# Nanobody mutations against an Alveolata dynein light chain

The target is dynein light chain from Alveolata: MTERNVTWVVCEMDQDMKNDVEQQVNRAIDQKETEKEISEYIKSFFDKKYSPNWHCVVGKHFASYVTYTSKHYIFFYIGQMAILLYKL

The starting nanobody, numbered sequentially along its chain: QVQLVESGGGLVRTGGSLRLSCAASGSGFRLFSAKWYRQAPGLQREWIATIKNSRMQFYASSVEGRFTGSRENEETVYLYLNNLEPEDTAVYYCEVKDKATRQSYWGQGTQVTVSS

The two are predicted to dock like this:
Amino acid sequence: MTERNVTWVVCEMDQDMKNDVEQQVNRAIDQKETEKEISEYIKSFFDKKYSPNWHCVVGKHFASYVTYTSKHYIFFYIGQMAILLYKL
Amino acid sequence: QVQLVESGGGLVRTGGSLRLSCAASGSGFRLFSAKWYRQAPGLQREWIATIKNSRMQFYASSVEGRFTGSRENEETVYLYLNNLEPEDTAVYYCEVKDKATRQSYWGQGTQVTVSS
């Protein structure tokens, strides 16, 4: 991605999944107009490739406390946009 | 057919400001996003900003806090360059993407020169 300000905050994910996260967030930003559309794009990819039930939250300012399957959780920034992705 | 014109470059002293303009026109063109790049002599082209709308803007760390983009309308984007430094000297390029086709278009560039 030419838009390079990714800051990984918490990554409980194997490297292949993390690579997919980086690729899919870049594709979502390139193709979608809203934070909701970006969250739908990312969640849909992970449901298809890694089985349901994934959840994705995109926004500029939020806190979270969620239950998730071990090794299926990531929270990061791209620019000032925060993204939470996890699997139940 | 879409035509893209960048403008607003020039010579400015360190600490100065410029406003770059990126104006696209063509039958049916509506702006999806604009990206700004720059290329200093002898270096590779560097992405510096992406402007999608008022809520979704991204900046390279080298310019964040100093450069601010805005959409004027469906055809025109500005990039405000503030607190300029000599290392900001480069040709600045705008790439726009059409909302309907998602096709990208590039301008010819506008020179920014920052003197001591």

Every structure here is computed, and whether a mutation strengthens, weakens or preserves binding is predicted, not measured.

## Trial 1: phenylalanine 32 to tyrosine, phenylalanine 58 to tryptophan, tyrosine 59 to arginine

Against the starting design, our first template, the Tyr32/Trp58/Arg59 variant is predicted to bind worse. These mutations add a hydroxyl in CDR1 and a larger ring and positive charge in CDR2. Neither design docks convincingly, so contacts cannot explain the difference.

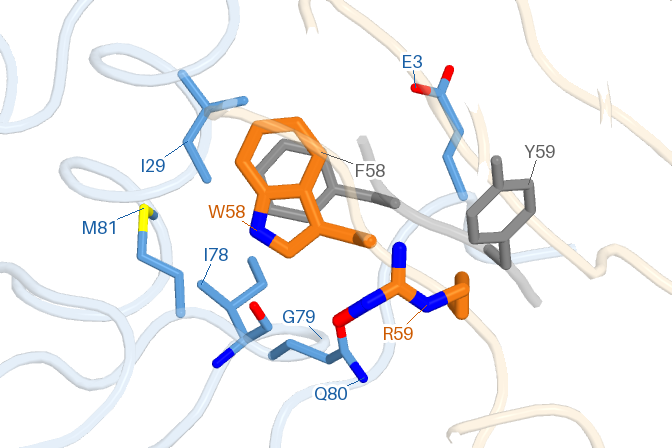
Phenylalanine 58 to tryptophan and tyrosine 59 to arginine near target Glu3, Ile29 and Ile78, with old side chains gray, new ones orange and target residues blue. Only one of the repeated predictions is pictured each time, with dashes for its possible hydrogen bonds; the text follows the consensus of the predictions, so the two can differ.

## Trial 2: phenylalanine 32 to glutamine, lysine 99 to asparagine

The Gln32/Asn99 pair seems to hurt predicted binding. Neutral amides replace a CDR1 ring and a CDR3 charge, but again the model finds no dependable placement to interpret.

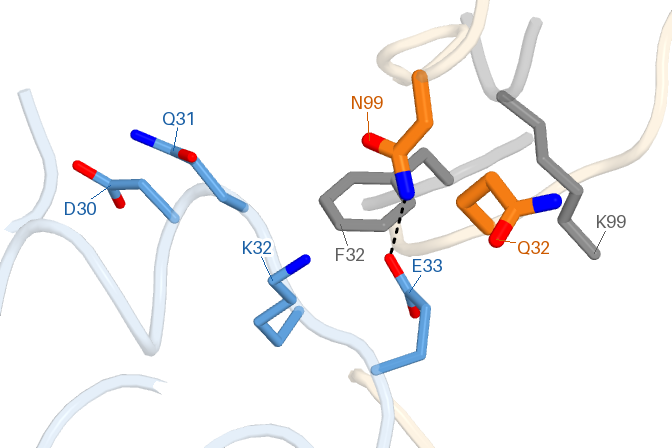
Phenylalanine 32 to glutamine and lysine 99 to asparagine, with target Asp30 through Glu33.

## Trial 3: threonine 50 to arginine, phenylalanine 58 to isoleucine, lysine 97 to tyrosine

With Arg50, Ile58 and Tyr97, predicted binding deteriorates. A positive charge effectively moves from CDR3 to CDR2, and position 58 loses its ring. The docking remains unresolved, and the starting design stays the template.

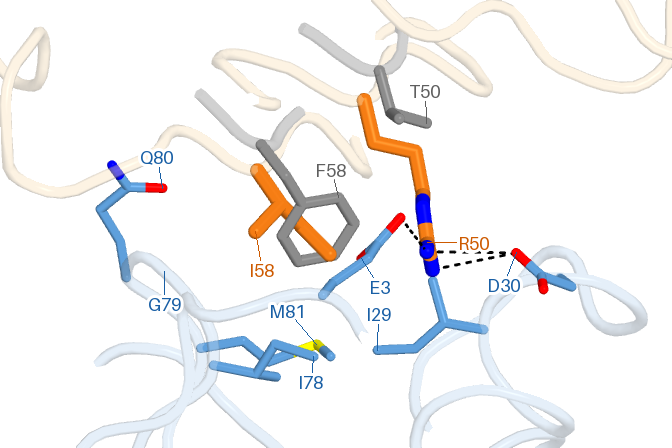
Phenylalanine 58 to isoleucine and threonine 50 to arginine, with target Glu3, Ile29, Asp30 and Ile78.

## Trial 4: phenylalanine 32 to leucine, lysine 35 to tyrosine, methionine 56 to tyrosine

The Leu32/Tyr35/Tyr56 variant is predicted to bind far better and becomes the template. We now have a well-defined complex. In CDR1, Leu32 rests against target Gln31 and Glu33, while Tyr35 packs against and hydrogen bonds to Asp30 on a target helix. In CDR2, Tyr56 hydrogen bonds to target Glu35 and lies against that residue, Lys60 and Met81.

Tyrosine plausibly suits both sites because its ring covers nonpolar atoms while its hydroxyl can satisfy a carboxylate. The three mutations arrive together, though, so they share the credit.

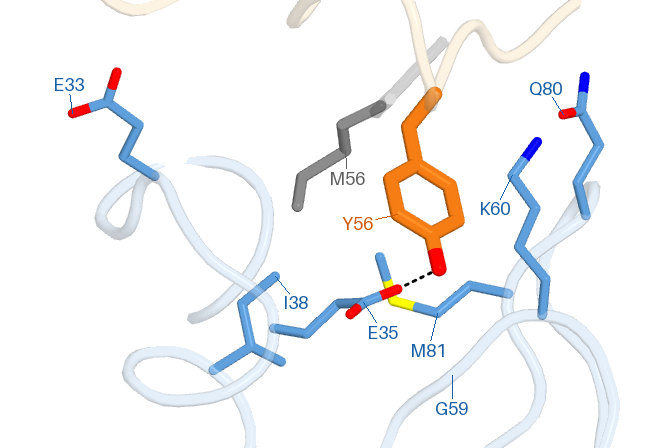
Methionine 56 to tyrosine, with target Glu35, Lys60, Gln80 and Met81.

## Trial 5: serine 33 to lysine, asparagine 53 to tyrosine

The Lys33/Tyr53 pair seems to hurt predicted binding badly. In the template, Ser33 only grazes target Ile29 and Asp30, and Asn53 just reaches target Glu33. The variant has no reliable docking. Both replacements are much larger, so crowding is possible: a light contact need not mean spare room.

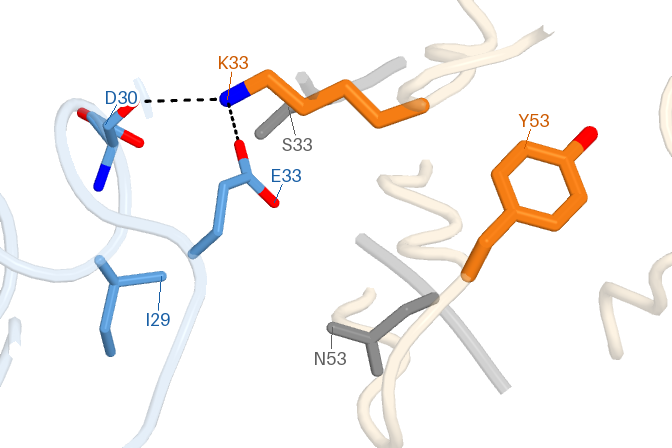
Serine 33 to lysine and asparagine 53 to tyrosine, with target Ile29, Asp30 and Glu33.

## Trial 6: arginine 55 to asparagine, tyrosine 56 to glutamine

With Asn55 and Gln56, predicted binding deteriorates sharply. The template's Arg55 forms a salt bridge with target Glu35, leans on target Lys60 and makes a backbone hydrogen bond with it. Tyr56 grips the same two residues. The amides offer neither charge nor ring, which may be why the defined complex disappears.

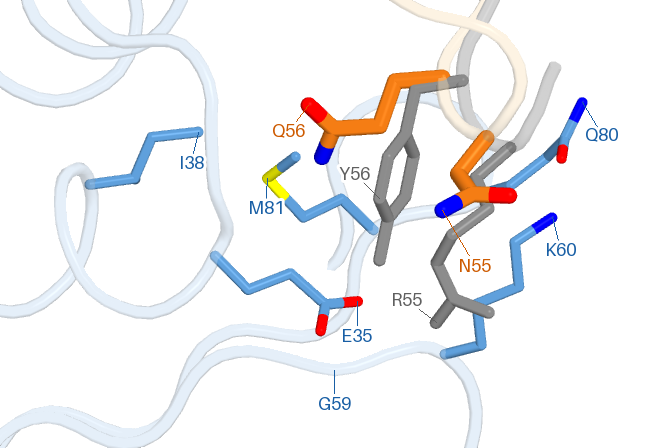
Tyrosine 56 to glutamine and arginine 55 to asparagine, overlaid on the template's pose, with target Glu35, Lys60 and Met81.

## Trial 7: leucine 32 to arginine, tyrosine 56 to leucine

The Arg32/Leu56 variant is judged far worse in the prediction and cannot be placed with confidence. Arginine might look a good match for target Glu33, which Leu32 touches. However, Leu56 cannot reproduce the tyrosine's hydrogen bond to target Glu35, and that loss could mask any effect at position 32.

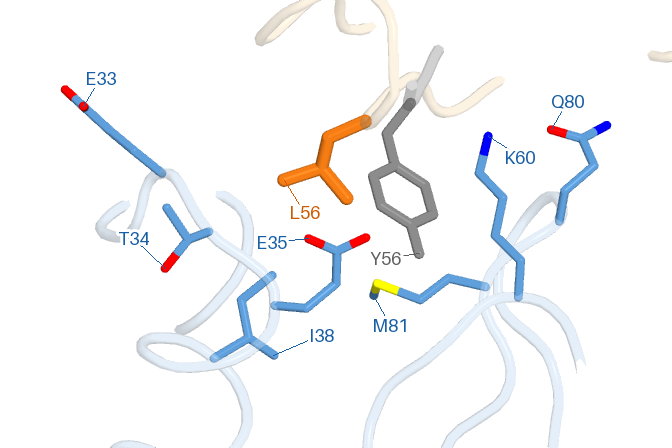
Tyrosine 56 to leucine, with target Glu35, Ile38, Lys60 and Met81.

## Trial 8: asparagine 53 to aspartate, arginine 55 to lysine

The Asp53/Lys55 pair seems to help predicted binding, and both enter the template. Lys55 keeps arginine's salt bridge to target Glu35, along with the packing and backbone hydrogen bond at target Lys60, so either long cation appears to fit. Asp53 gives up asparagine's glancing contact with target Glu33 and finds no lasting partner. These contacts do not explain the gain.

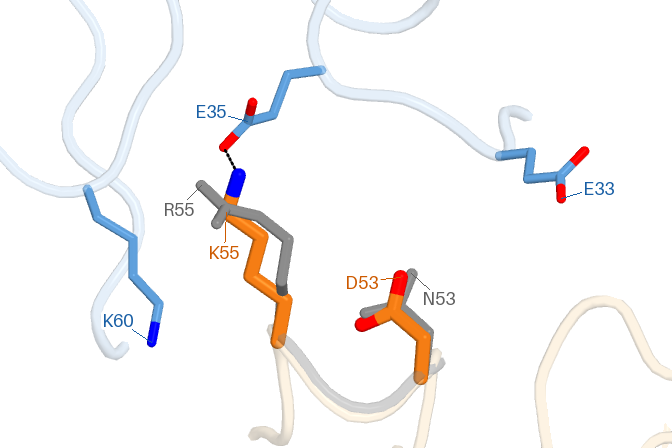
Arginine 55 to lysine and asparagine 53 to aspartate, with target Glu33, Glu35 and Lys60.

## Trial 9: threonine 50 to histidine, lysine 55 to arginine

With His50 and Arg55, predicted binding improves greatly, and this becomes the template. His50 hydrogen bonds to target Arg4, as threonine did, and the restored Arg55 makes the same contacts as lysine. The new bonds are in the nanobody framework, where Ser61 and Glu64 now both reach target Asn5.

The larger histidine may settle the target's N-terminal loop against the framework, but its effect is not separated from that of Arg55.

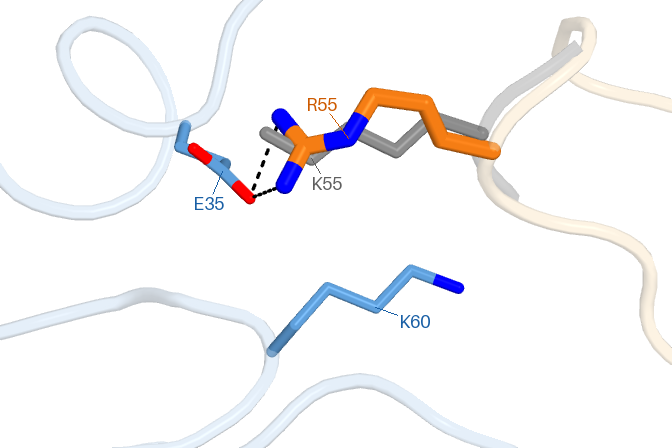
Lysine 55 to arginine, with target Glu35 and Lys60.

## Trial 10: lysine 52 to serine, tyrosine 56 to arginine, phenylalanine 58 to leucine

The Ser52/Arg56/Leu58 variant is predicted to bind far worse, and its docking becomes uncertain. In the template, Lys52 hydrogen bonds to the target backbone at Ile29 and Lys32, Tyr56 now also touches target Gln80, and Phe58 nestles against target Arg4, Ile29, Ile78 and Gly79. Serine is probably too short to replace the lysine, and removing both rings likely leaves the hydrophobic surface poorly covered.

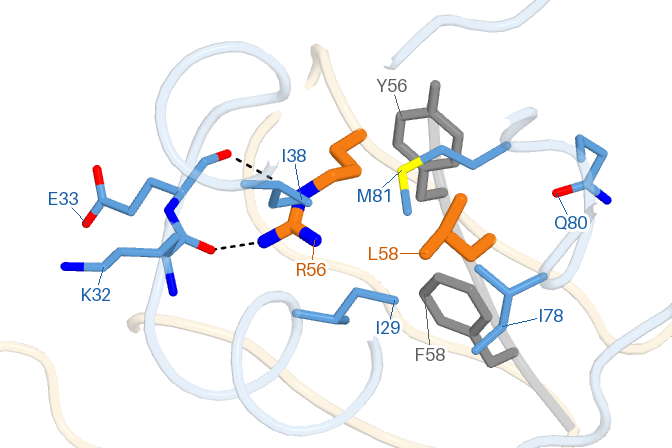
Tyrosine 56 to arginine and phenylalanine 58 to leucine, with target Ile29, Ile78, Gln80 and Met81.

## Trial 11: leucine 32 to asparagine, tyrosine 56 to aspartate, tyrosine 59 to leucine

The Asn32/Asp56/Leu59 combination seems very damaging to predicted binding, leaving no trustworthy complex. Leu32 rests on target Glu33 in the template, and Tyr59 only brushes target Asn5. Asp56 is the likeliest culprit, since it would put a negative charge beside target Glu35 and uncover target Met81, but it is not tested alone.

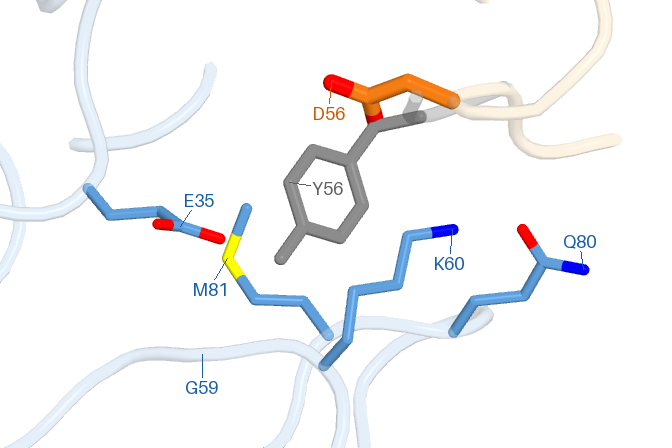
Tyrosine 56 to aspartate, overlaid on the template's pose, with target Glu35, Lys60, Gln80 and Met81.

## Trial 12: histidine 50 to methionine, arginine 55 to aspartate, tyrosine 56 to isoleucine

With Met50, Asp55 and Ile56, predicted binding falls steeply, although the variant still docks. Met50 trades the hydrogen bond to target Arg4 for packing on target Ile29. Asp55 forms a salt bridge with target Lys60 in place of Glu35, and Ile56 touches only target Met81, so neither holds Glu35 any longer.

Elsewhere, Tyr35 loses its packing on target Asp30, Trp47 its packing on target Arg4, and Ser61 its bond to target Asn5. The new salt bridge apparently cannot offset so much loosening.

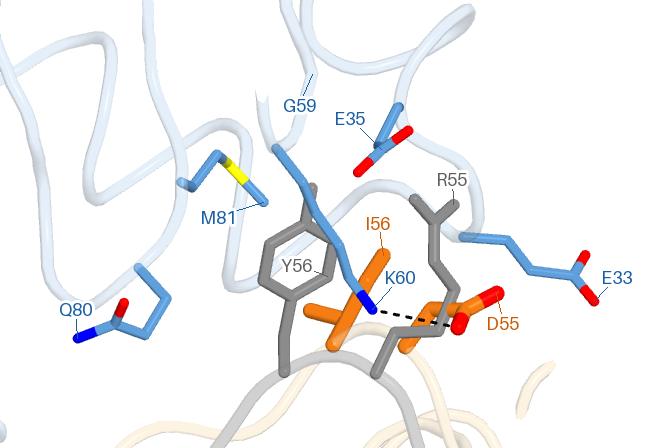
Tyrosine 56 to isoleucine and arginine 55 to aspartate, with target Glu35, Lys60 and Met81.

## Trial 13: leucine 32 to proline, arginine 102 to valine

The Pro32/Val102 variant is predicted to bind worse. Leu32's contact with target Glu33 and Arg102's hydrogen bond to the target backbone at Gln31 both go unreplaced. Lys52 gains packing on target Ile29, but Tyr35's packing and Lys97's backbone bond at target Asp30 are lost, as is Ser61's bond to target Asn5. Proline may distort CDR1, while valine's side chain cannot donate a hydrogen bond.

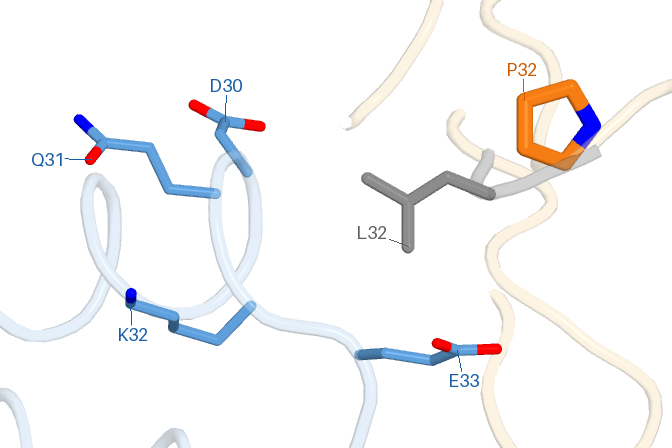
Leucine 32 to proline, with target Asp30 through Glu33.

## Trial 14: lysine 52 to isoleucine, tyrosine 56 to methionine, lysine 97 to glutamine

The Ile52/Met56/Gln97 combination seems to hurt predicted binding severely, and no clear docking survives. It removes both lysines that bond to the target backbone around Ile29, Asp30 and Lys32. Their amino groups probably suit the carbonyls exposed where that helix ends. Returning to Met56 also forfeits the tyrosine's bond to target Glu35.

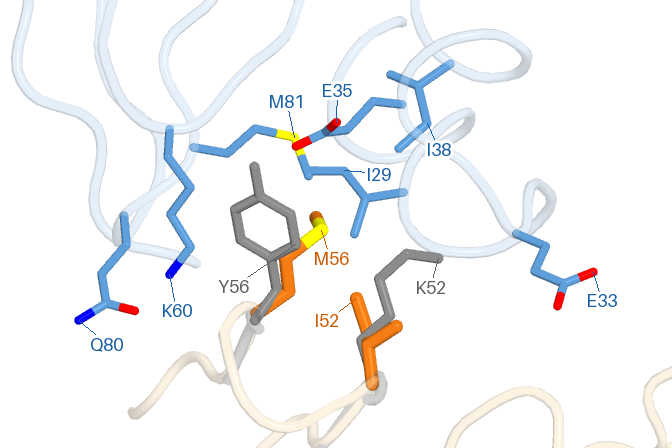
Tyrosine 56 to methionine and lysine 52 to isoleucine, overlaid on the template's pose, with target Ile29, Glu35 and Met81.

## Trial 15: tyrosine 56 to phenylalanine, arginine 102 to histidine

With Phe56 and His102, predicted binding deteriorates. Phe56 keeps the packing against target Glu35, Lys60, Gln80 and Met81 but lacks the hydrogen bond to Glu35. His102 only skims target Gln31, where arginine bonded to the backbone, and Tyr35 loses its packing on target Asp30.

The decline is milder than in any other trial replacing Tyr56, suggesting that the ring does much of the work. The hydroxyl's contribution cannot be separated from Arg102's.

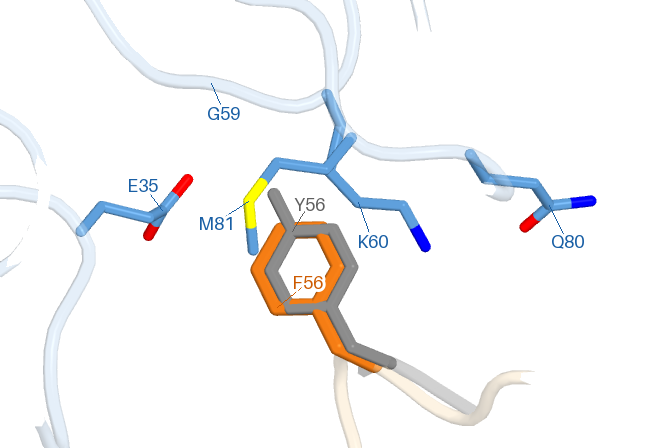
Tyrosine 56 to phenylalanine, with target Glu35, Lys60, Gln80 and Met81.

## Trial 16: lysine 52 to aspartate, phenylalanine 58 to tyrosine

The Asp52/Tyr58 variant is predicted to bind far worse and has no settled position on the target. Aspartate cannot donate lysine's hydrogen bonds to the target backbone at Ile29 and Lys32. Tyr58 keeps the ring but may push a hydroxyl into the nonpolar patch at target Ile29 and Ile78. Either could be responsible.

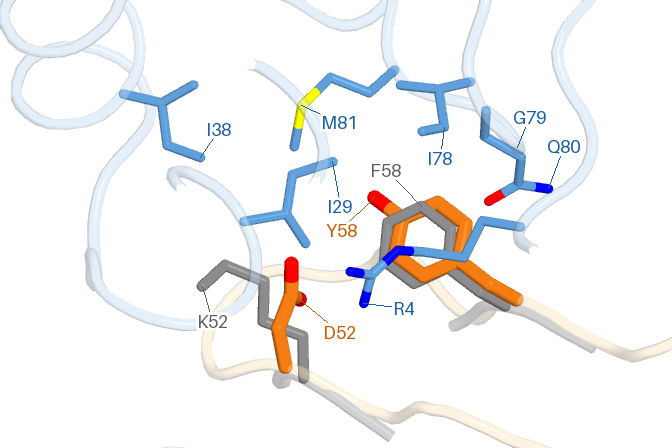
Phenylalanine 58 to tyrosine and lysine 52 to aspartate, overlaid on the template's pose, with target Arg4, Ile29, Ile78 and Gly79.

## What this target wants from a binder

The best design is the template from trial 9, with a confidently modelled interface and far better predicted binding than the start. It carries Leu32, Tyr35, His50, Asp53 and Tyr56.

Its sequence is: QVQLVESGGGLVRTGGSLRLSCAASGSGFRLLSAYWYRQAPGLQREWIAHIKDSRYQFYASSVEGRFTGSRENEETVYLYLNNLEPEDTAVYYCEVKDKATRQSYWGQGTQVTVSS

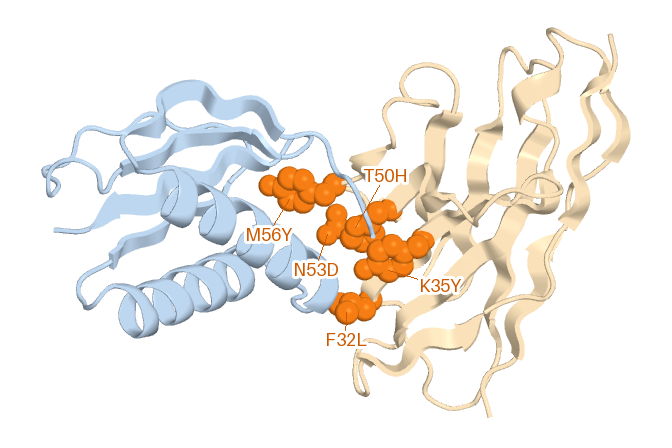
The final complex, with the target pale blue, the nanobody pale orange and side chains that differ from the start as orange spheres.

The predictions favor a CDR2 with a long cation at 55 and tyrosine at 56, both engaging target Glu35 and Lys60, and phenylalanine at 58 over target Ile29 and Ile78. Along the target's helix end, they favor Tyr35 on Asp30 and long, basic donors to the backbone: Lys52, Lys97 and Arg102. Leu32 and Lys99 meet target Glu33, the latter through a salt bridge. His50 and framework Trp47, Ser61 and Glu64 hold the target's N-terminal loop.

Because every trial combines mutations, individual preferences remain inferences. With that caution, the predictions argue against losing the ring at 56, replacing Lys52, Phe58 or Arg102, removing the positive charge at 55, putting proline at 32, or adding bulk at 33 and 53 together.